The target was a DUF5133 domain-containing protein from Streptomyces, or possibly one domain of it: MLVVPDPKIVRGLLTRYACLRIAFAENEGRERARELEDVSYTLCITMGARTVDDAVAAADTLLVAQAAGRGRVQEPDGGDGLPTSPADCPAPGDIPSVAP

The starting binder was a 120-residue nanobody (VHH): EVQLVESGGGVVQPGGSLRLSCAASGFTISGYILYWYRQAAGIERELIASIFGSGLTAYVDSVKGRFTISRDNSENTMYLQMNSLRAEDTGLYYCAAKRSYSPTSTPDYWGQGTLVTVSS

Backbone model:
Amino acid sequence: MLVVPDPKIVRGLLTRYACLRIAFAENEGRERARELEDVSYTLCITMGARTVDDAVAAADTLLVAQAAGRGRVQEPDGGDGLPTSPADCPAPGDIPSVAP
Amino acid sequence: EVQLVESGGGVVQPGGSLRLSCAASGFTISGYILYWYRQAAGIERELIASIFGSGLTAYVDSVKGRFTISRDNSENTMYLQMNSLRAEDTGLYYCAAKRSYSPTSTPDYWGQGTLVTVSS
Repeated sequence: MLVVPDPKIVRGLLTRYACLRIAFAENEGRERARELEDVSYTLCITMGARTVDDAVAAADTLLVAQAAGRGRVQEPDGGDGLPTSPADCPAPGDIPSVAP
Repeated sequence: EVQLVESGGGVVQPGGSLRLSCAASGFTISGYILYWYRQAAGIERELIASIFGSGLTAYVDSVKGRFTISRDNSENTMYLQMNSLRAEDTGLYYCAAKRSYSPTSTPDYWGQGTLVTVSS
């Protein structure tokens, strides 16, 4: 049985990653750096990827497939637009989980 | 042959609006994460907005509620609607694209930039 991450969880993680990437670029605080590292690690674990960039790509692809309603393909090539949630940073409850 | 071309920059008064476009050629944007960056004189290039293939967006705090990033895969174009412009929004605005499955964390393609000047 192939384990597919819950799209709601994936959307939350990707949203948090996207917000933190930009927040860190605007203000390079150590708190923001730590939050970004934590969400990046969680994304990697959730998506089964070795790098954050691959995790992000896999997460986005999964969401593309779900939103399109044509997600009968196992790995969509793109074209997913399900903006059901606003793209704001989620709560920073993962800070104590310092990356590797 | 791969190109990102920004347009829509110009001079505008504070409180005004502009809509920037980023037209892609040589590739389709549907498999890409797209970004807007801006660079004010004497300052490092700053990531201000991102939009994912899924339509998920994020913004830097200073533009939230004023700027809206969007994409139209059928026109192979990304947009930035800029409202309530302020003097500090003045700068060169770049679009950028990163292929979703890329070995690097930095964008693969960059535009040449379009100048936005907000002056009283």

The site lay on the target's helices. Binder CDR2 residues F52, L56 and A58 covered a largely nonpolar patch including target L14, T15, A18 and I22, while framework residues L47 and V60 also met target I22. Nearby, target D60 formed hydrogen bonds with binder G53 and S54, and target D53 formed a salt bridge with binder K98 in CDR3. Numbering is sequential along each chain and follows no antibody scheme.

All structures described here, like every gain, loss and neutral effect, were computed rather than measured. Each mutant was made from and compared with the reference, the best design so far, which was initially the starting binder.

## Mutant 1: position 53

G to R at position 53 was predicted to be neutral, and the reference was kept. This CDR2 residue retained its backbone hydrogen bond to target D60. The arginine added a salt bridge to that aspartate, packing against target D60 and V64, and a hydrogen bond to target T61. The cost of desolvating and ordering a long, charged side chain may have cancelled these gains.

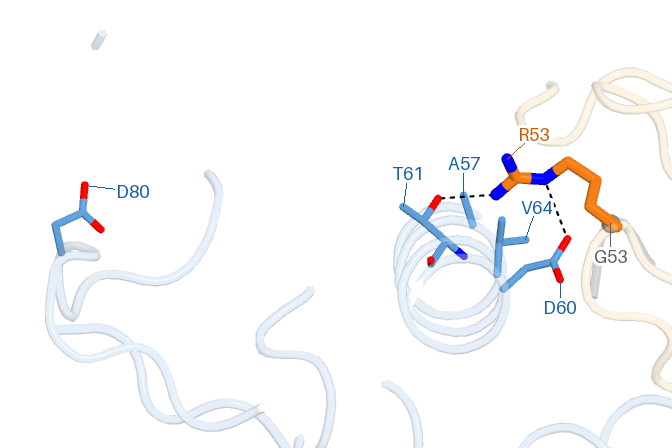
G to R at position 53, with the old side chain in gray, the new one in orange and target residues including D60, T61 and V64 in blue. Each close-up shows one of several predicted models, with close polar atoms joined by dashes; the description keeps to bonds found in a majority of the models.

## Mutant 2: position 55

G to H at position 55 ranked far worse. The CDR2 glycine had made no stable contact with the target, yet the mutant could not be placed reliably. Glycine permits backbone conformations that other residues resist, so it may have supported the turn beside binder S54.

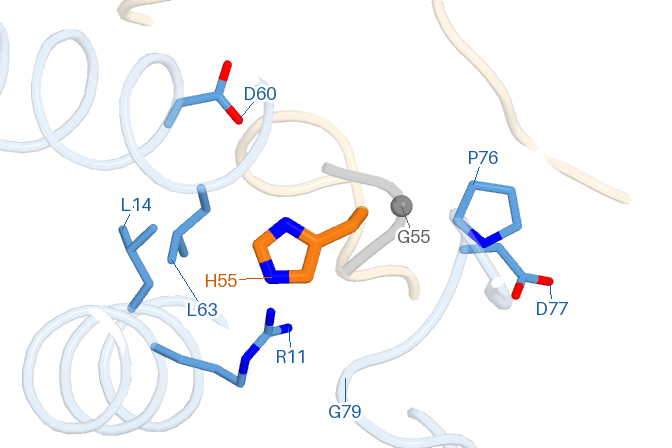
G to H at position 55, with target R11, L14, D60 and L63.

## Mutant 3: positions 50 and 105

Together, S to G at position 50 and S to M at position 105 were predicted to be strongly deleterious. Binder S50 in CDR2 had only grazed target I22, and S105 in CDR3 had lightly touched target R21 and D53. No dependable pose emerged, and these marginal contacts neither explained the loss nor showed which mutation caused it.

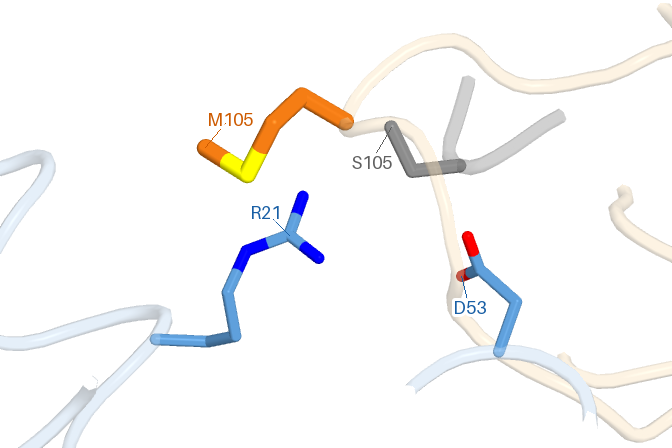
S to M at position 105, with the mutant laid onto the reference pose beside target R21 and D53.

## Mutant 4: position 56

L to I at position 56 ranked better, and this mutant became the reference. Leucine had rested against target L14 and T15; isoleucine preserved that packing and also reached target R11. The two side chains are equal in size but branch at different carbons, which suggests that this CDR2 position benefited from a closer fit to the helix.

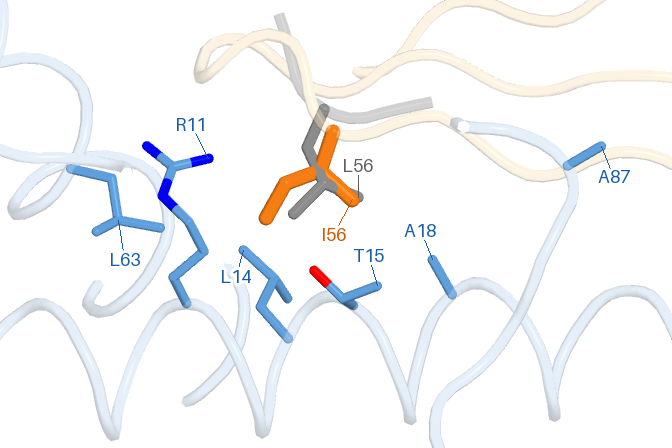
L to I at position 56, with target R11, L14 and T15.

## Mutant 5: positions 54 and 104

The pairing of S to K at position 54 with T to N at position 104 ranked far worse. Binder S54 had hydrogen-bonded to target D60 through both backbone and side chain and packed against target L63, whereas T104 in CDR3 had merely brushed target D53. The mutant's placement was uncertain. Loss of the serine was a plausible cause, although the pair did not isolate it.

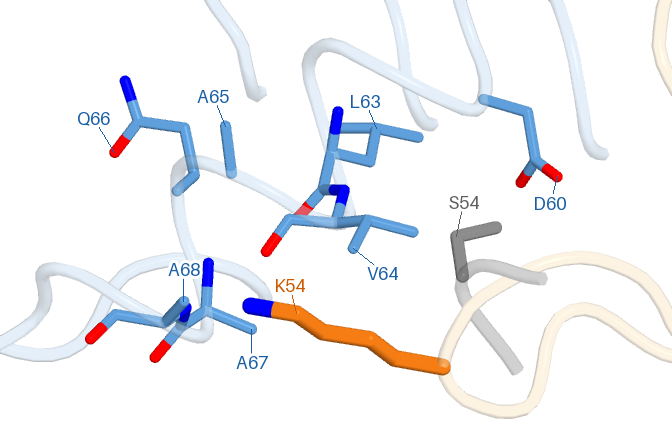
S to K at position 54, with the mutant laid onto the reference pose beside target D60, L63 and V64.

## Mutant 6: position 54

S to T at position 54 was predicted to be strongly deleterious. Threonine still met target L63, but the hydrogen bonds to target D60 disappeared and the binder shifted. Although threonine retains a hydroxyl, its extra methyl group probably disturbed the close geometry needed to engage the carboxylate.

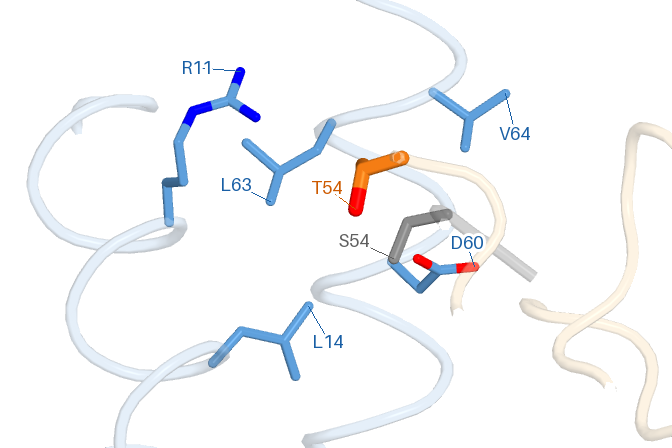
S to T at position 54, with target L14, D60 and L63.

## Mutant 7: positions 56 and 104

With I to L at position 56 and T to N at position 104, the design ranked worse. Restoring leucine removed the packing against target R11, while asparagine, like threonine, scarcely touched target D53. The result agreed with the earlier preference for isoleucine, though an effect of position 104 could not be excluded.

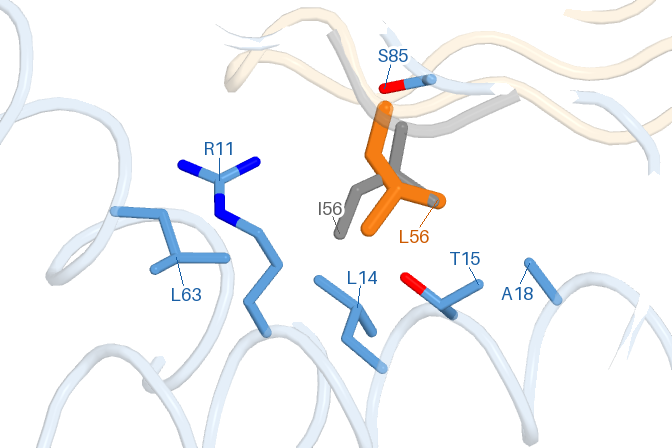
I to L at position 56, with target R11, L14 and T15.

## Mutant 8: position 102

S to Y at position 102 ranked worse. The CDR3 serine had made a glancing contact with target D53, and tyrosine found no lasting partner. The pose moved, and binder S100 lost its packing against target A57. The ring may have been too bulky to fit without displacing the loop.

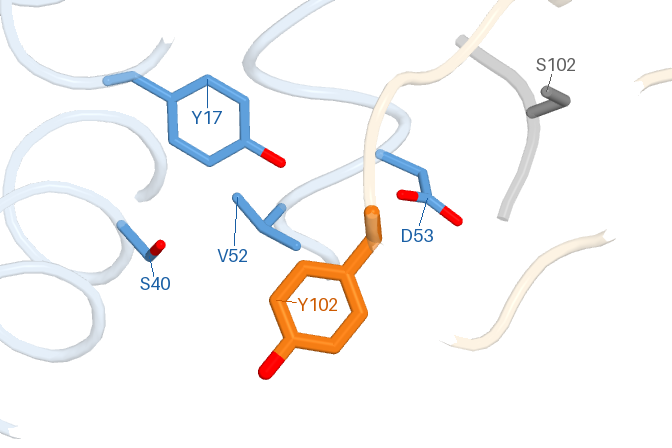
S to Y at position 102, with the old binder laid onto the new pose beside target Y17, V52 and D53.

## Mutant 9: position 98

K to Q at position 98 was predicted to be beneficial and was carried forward. The salt bridge to target D53 gave way to a faint contact with target R21, and the binder repositioned. Binder Y101 gained backbone hydrogen bonds to target Y17 and D53 and packing against target V56, while binder F52 lost its packing against target V56 and binder S100 against target A57. Giving up the ion pair apparently allowed CDR3 to settle more favorably around Y101.

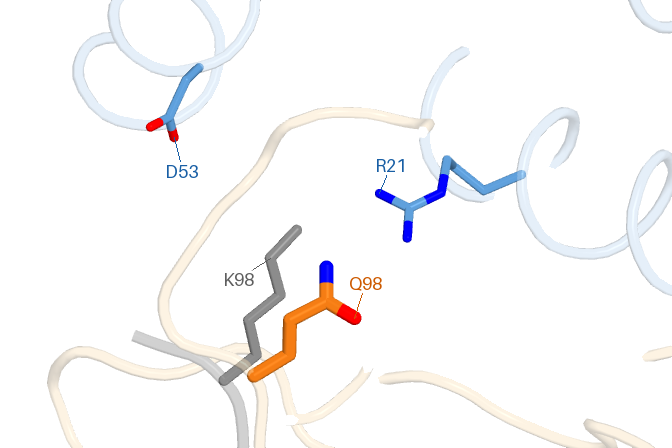
K to Q at position 98, with target R21 and D53.

## Mutant 10: position 54

S to W at position 54 ranked far worse than the new reference. No reliable complex was obtained. Tryptophan lacks the hydroxyl that had engaged target D60, and its indole was probably too large for the space beside target L63.

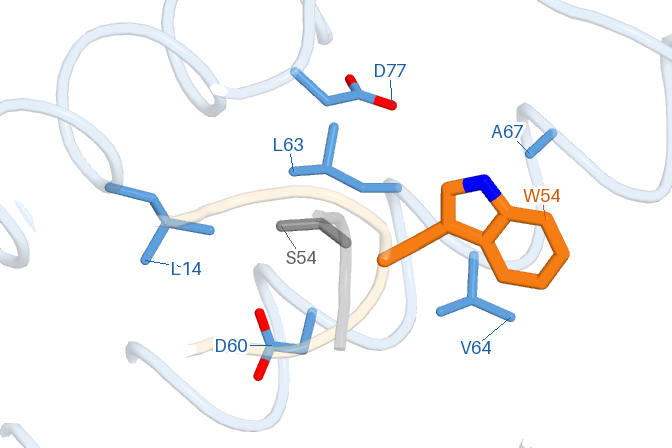
S to W at position 54, with target D60, L63 and V64.

## Mutant 11: position 102

For S to E at position 102, the predicted effect was strongly deleterious. In the current reference, the serine made a backbone hydrogen bond to target R21. Glutamate lost this bond and lay against target V52 and D53. Pressing a long acidic side chain against a nonpolar residue and another acid was probably costly.

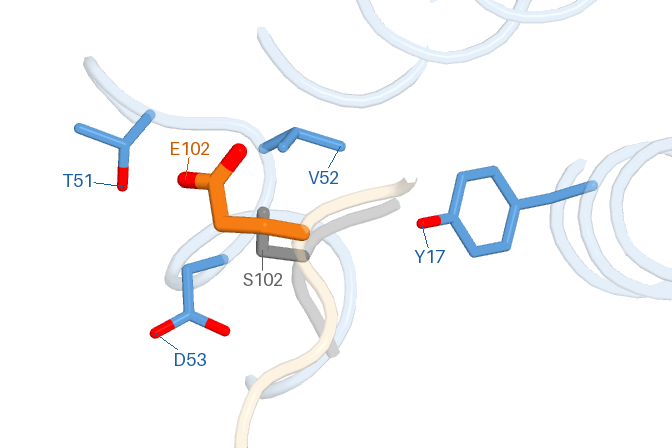
S to E at position 102, with target Y17, V52 and D53.

## Mutant 12: positions 54 and 98

S to M at position 54, combined with Q to D at position 98, ranked far worse. Methionine kept the backbone hydrogen bond to target D60 and packed against target L14, D60 and L63, but the side-chain hydrogen bond was gone. Aspartate formed a salt bridge with target R21. Elsewhere, binder F52 regained target V56 and binder S100 hydrogen-bonded to target D53, but binder F52 and Y101 both ceased to pack against target D60. Disruption around that aspartate would fit the other position 54 mutants, although the two mutations were not separated.

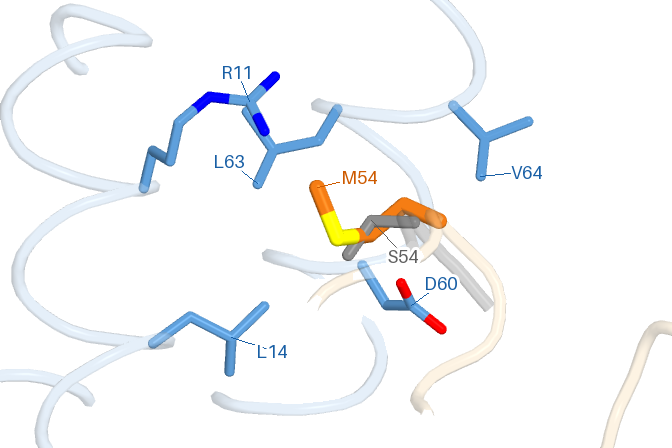
S to M at position 54, with target L14, D60 and L63.

## Mutant 13: positions 58 and 100

A to Y at position 58 and S to Y at position 100 were jointly predicted to be strongly deleterious. Binder A58 in CDR2 had nestled against target A18, C19 and I22, while S100 in CDR3 had only skimmed target D53. The mutant had no well-defined pose. Crowding at position 58 was a reasonable inference, but either ring could have been responsible.

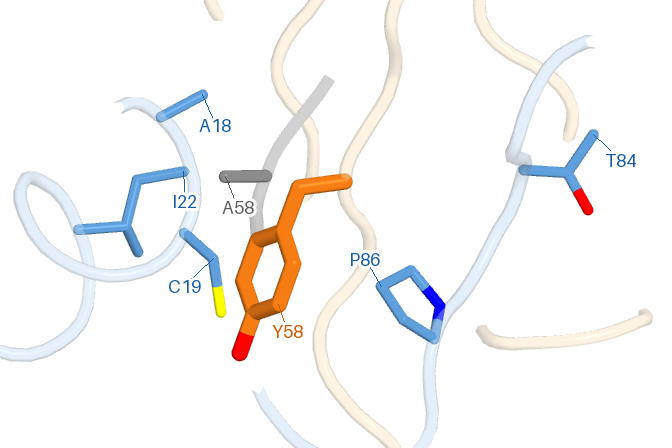
A to Y at position 58, with target A18, C19 and I22.

## Mutant 14: position 101

Y to I at position 101 ranked worse. The CDR3 tyrosine had covered target V56, A57 and D60, with a side-chain hydrogen bond to D60 and backbone hydrogen bonds to target Y17, R21 and D53. Isoleucine offered only packing, against target Y17, R21 and V56, while binder F52 also picked up target V56. Nonpolar bulk alone seemed unable to replace the reach and hydroxyl of tyrosine.

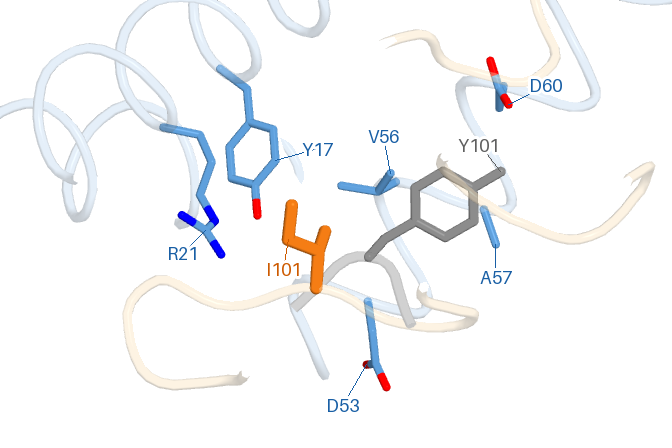
Y to I at position 101, with target Y17, R21, V56 and D60.

## Mutant 15: position 102

S to D at position 102 ranked about the same and was not retained. The backbone hydrogen bond to target R21 was replaced by slight contacts with target Y17, R21 and D53. Binder I56 also lost its packing against target R11, and binder A58 against target C19. The contacts did not explain the neutral result, but the contrast with glutamate suggested that length mattered more here than charge alone.

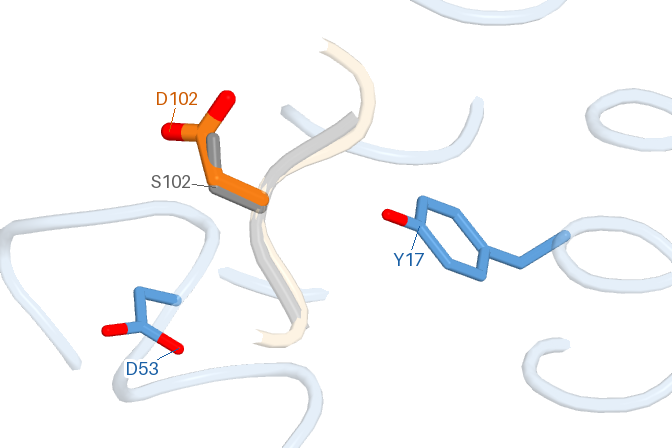
S to D at position 102, with target Y17 and D53.

## Mutant 16: positions 52 and 102

Together, F to Y at position 52 and S to A at position 102 ranked better, and both entered the reference. In CDR2, tyrosine kept the packing against target L14, A18 and D60 but lost that against target Y17. In CDR3, alanine gave up the backbone hydrogen bond to target R21 and only grazed target Y17, R21 and D53. These contacts did not account for the gain, and neither mutation could be credited alone.

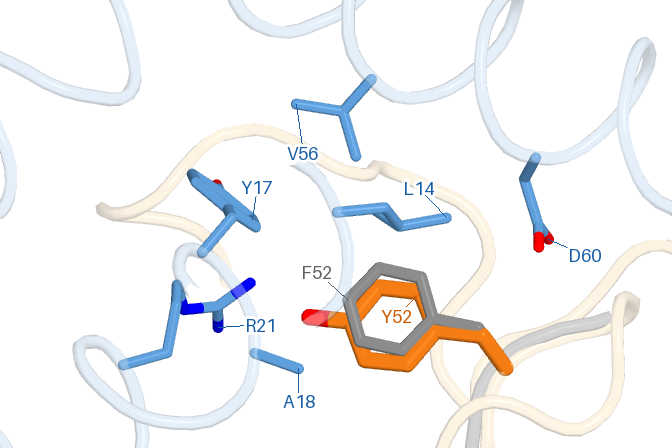
F to Y at position 52, with target L14, Y17, A18 and D60.

## Mutant 17: position 98

Q to L at position 98 was predicted to be deleterious, so glutamine stayed. Its light contact with target R21 vanished, and leucine made no persistent contact of its own. Binder A102 gained a backbone hydrogen bond to target D53, but binder D61 came close to the like-charged target E26. That repulsion, or a nonpolar side chain in polar surroundings, may have contributed.

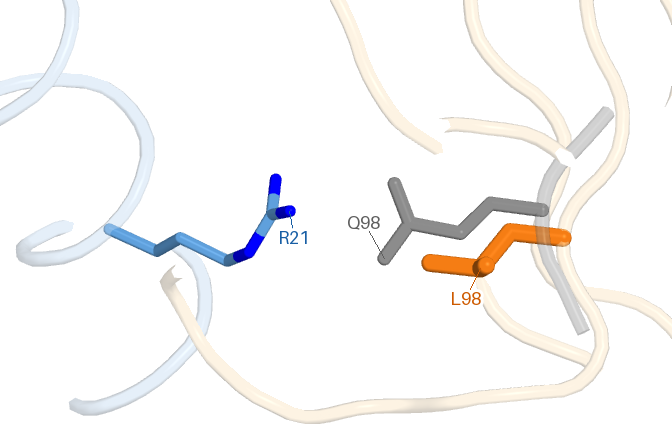
Q to L at position 98, with target R21.

## The resulting design

The best design overall was mutant 16: EVQLVESGGGVVQPGGSLRLSCAASGFTISGYILYWYRQAAGIERELIASIYGSGITAYVDSVKGRFTISRDNSENTMYLQMNSLRAEDTGLYYCAAQRSYAPTSTPDYWGQGTLVTVSS

It ranked far better than the start and had a confidently predicted interface. It carried F to Y at position 52, L to I at position 56, K to Q at position 98 and S to A at position 102.

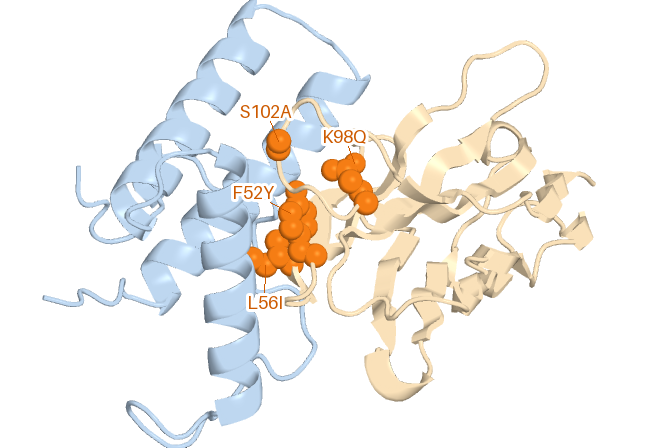
The final complex, with the target in pale blue, the binder in pale orange and side chains that differ from the start as orange spheres.

The predictions favored a binder that surrounded target D60 with hydrogen bonds, supplied by the backbone at position 53, a serine at 54 and a tyrosine at 101. Along the target helix from R11 to I22, they favored close packing by an aromatic ring at binder position 52, isoleucine at 56 and probably a small residue at 58. The final model also included contacts from positions that were never mutated: binder Y35 hydrogen-bonded to target R21, binder L47 and V60 lay against target I22, and binder P103 met target L36 and V52.

In the supporting positions of the binder, the predictions favored glycine at 55, neutral, polar glutamine over lysine or leucine at 98, and a short side chain at 102. They argued against replacing S54, even with threonine, against exchanging Y101 for isoleucine, and against long or bulky residues at 102. Salt bridges alone were a poor guide to predicted binding, since adding one at position 53 was neutral and the mutation to glutamine that removed one at position 98 was beneficial.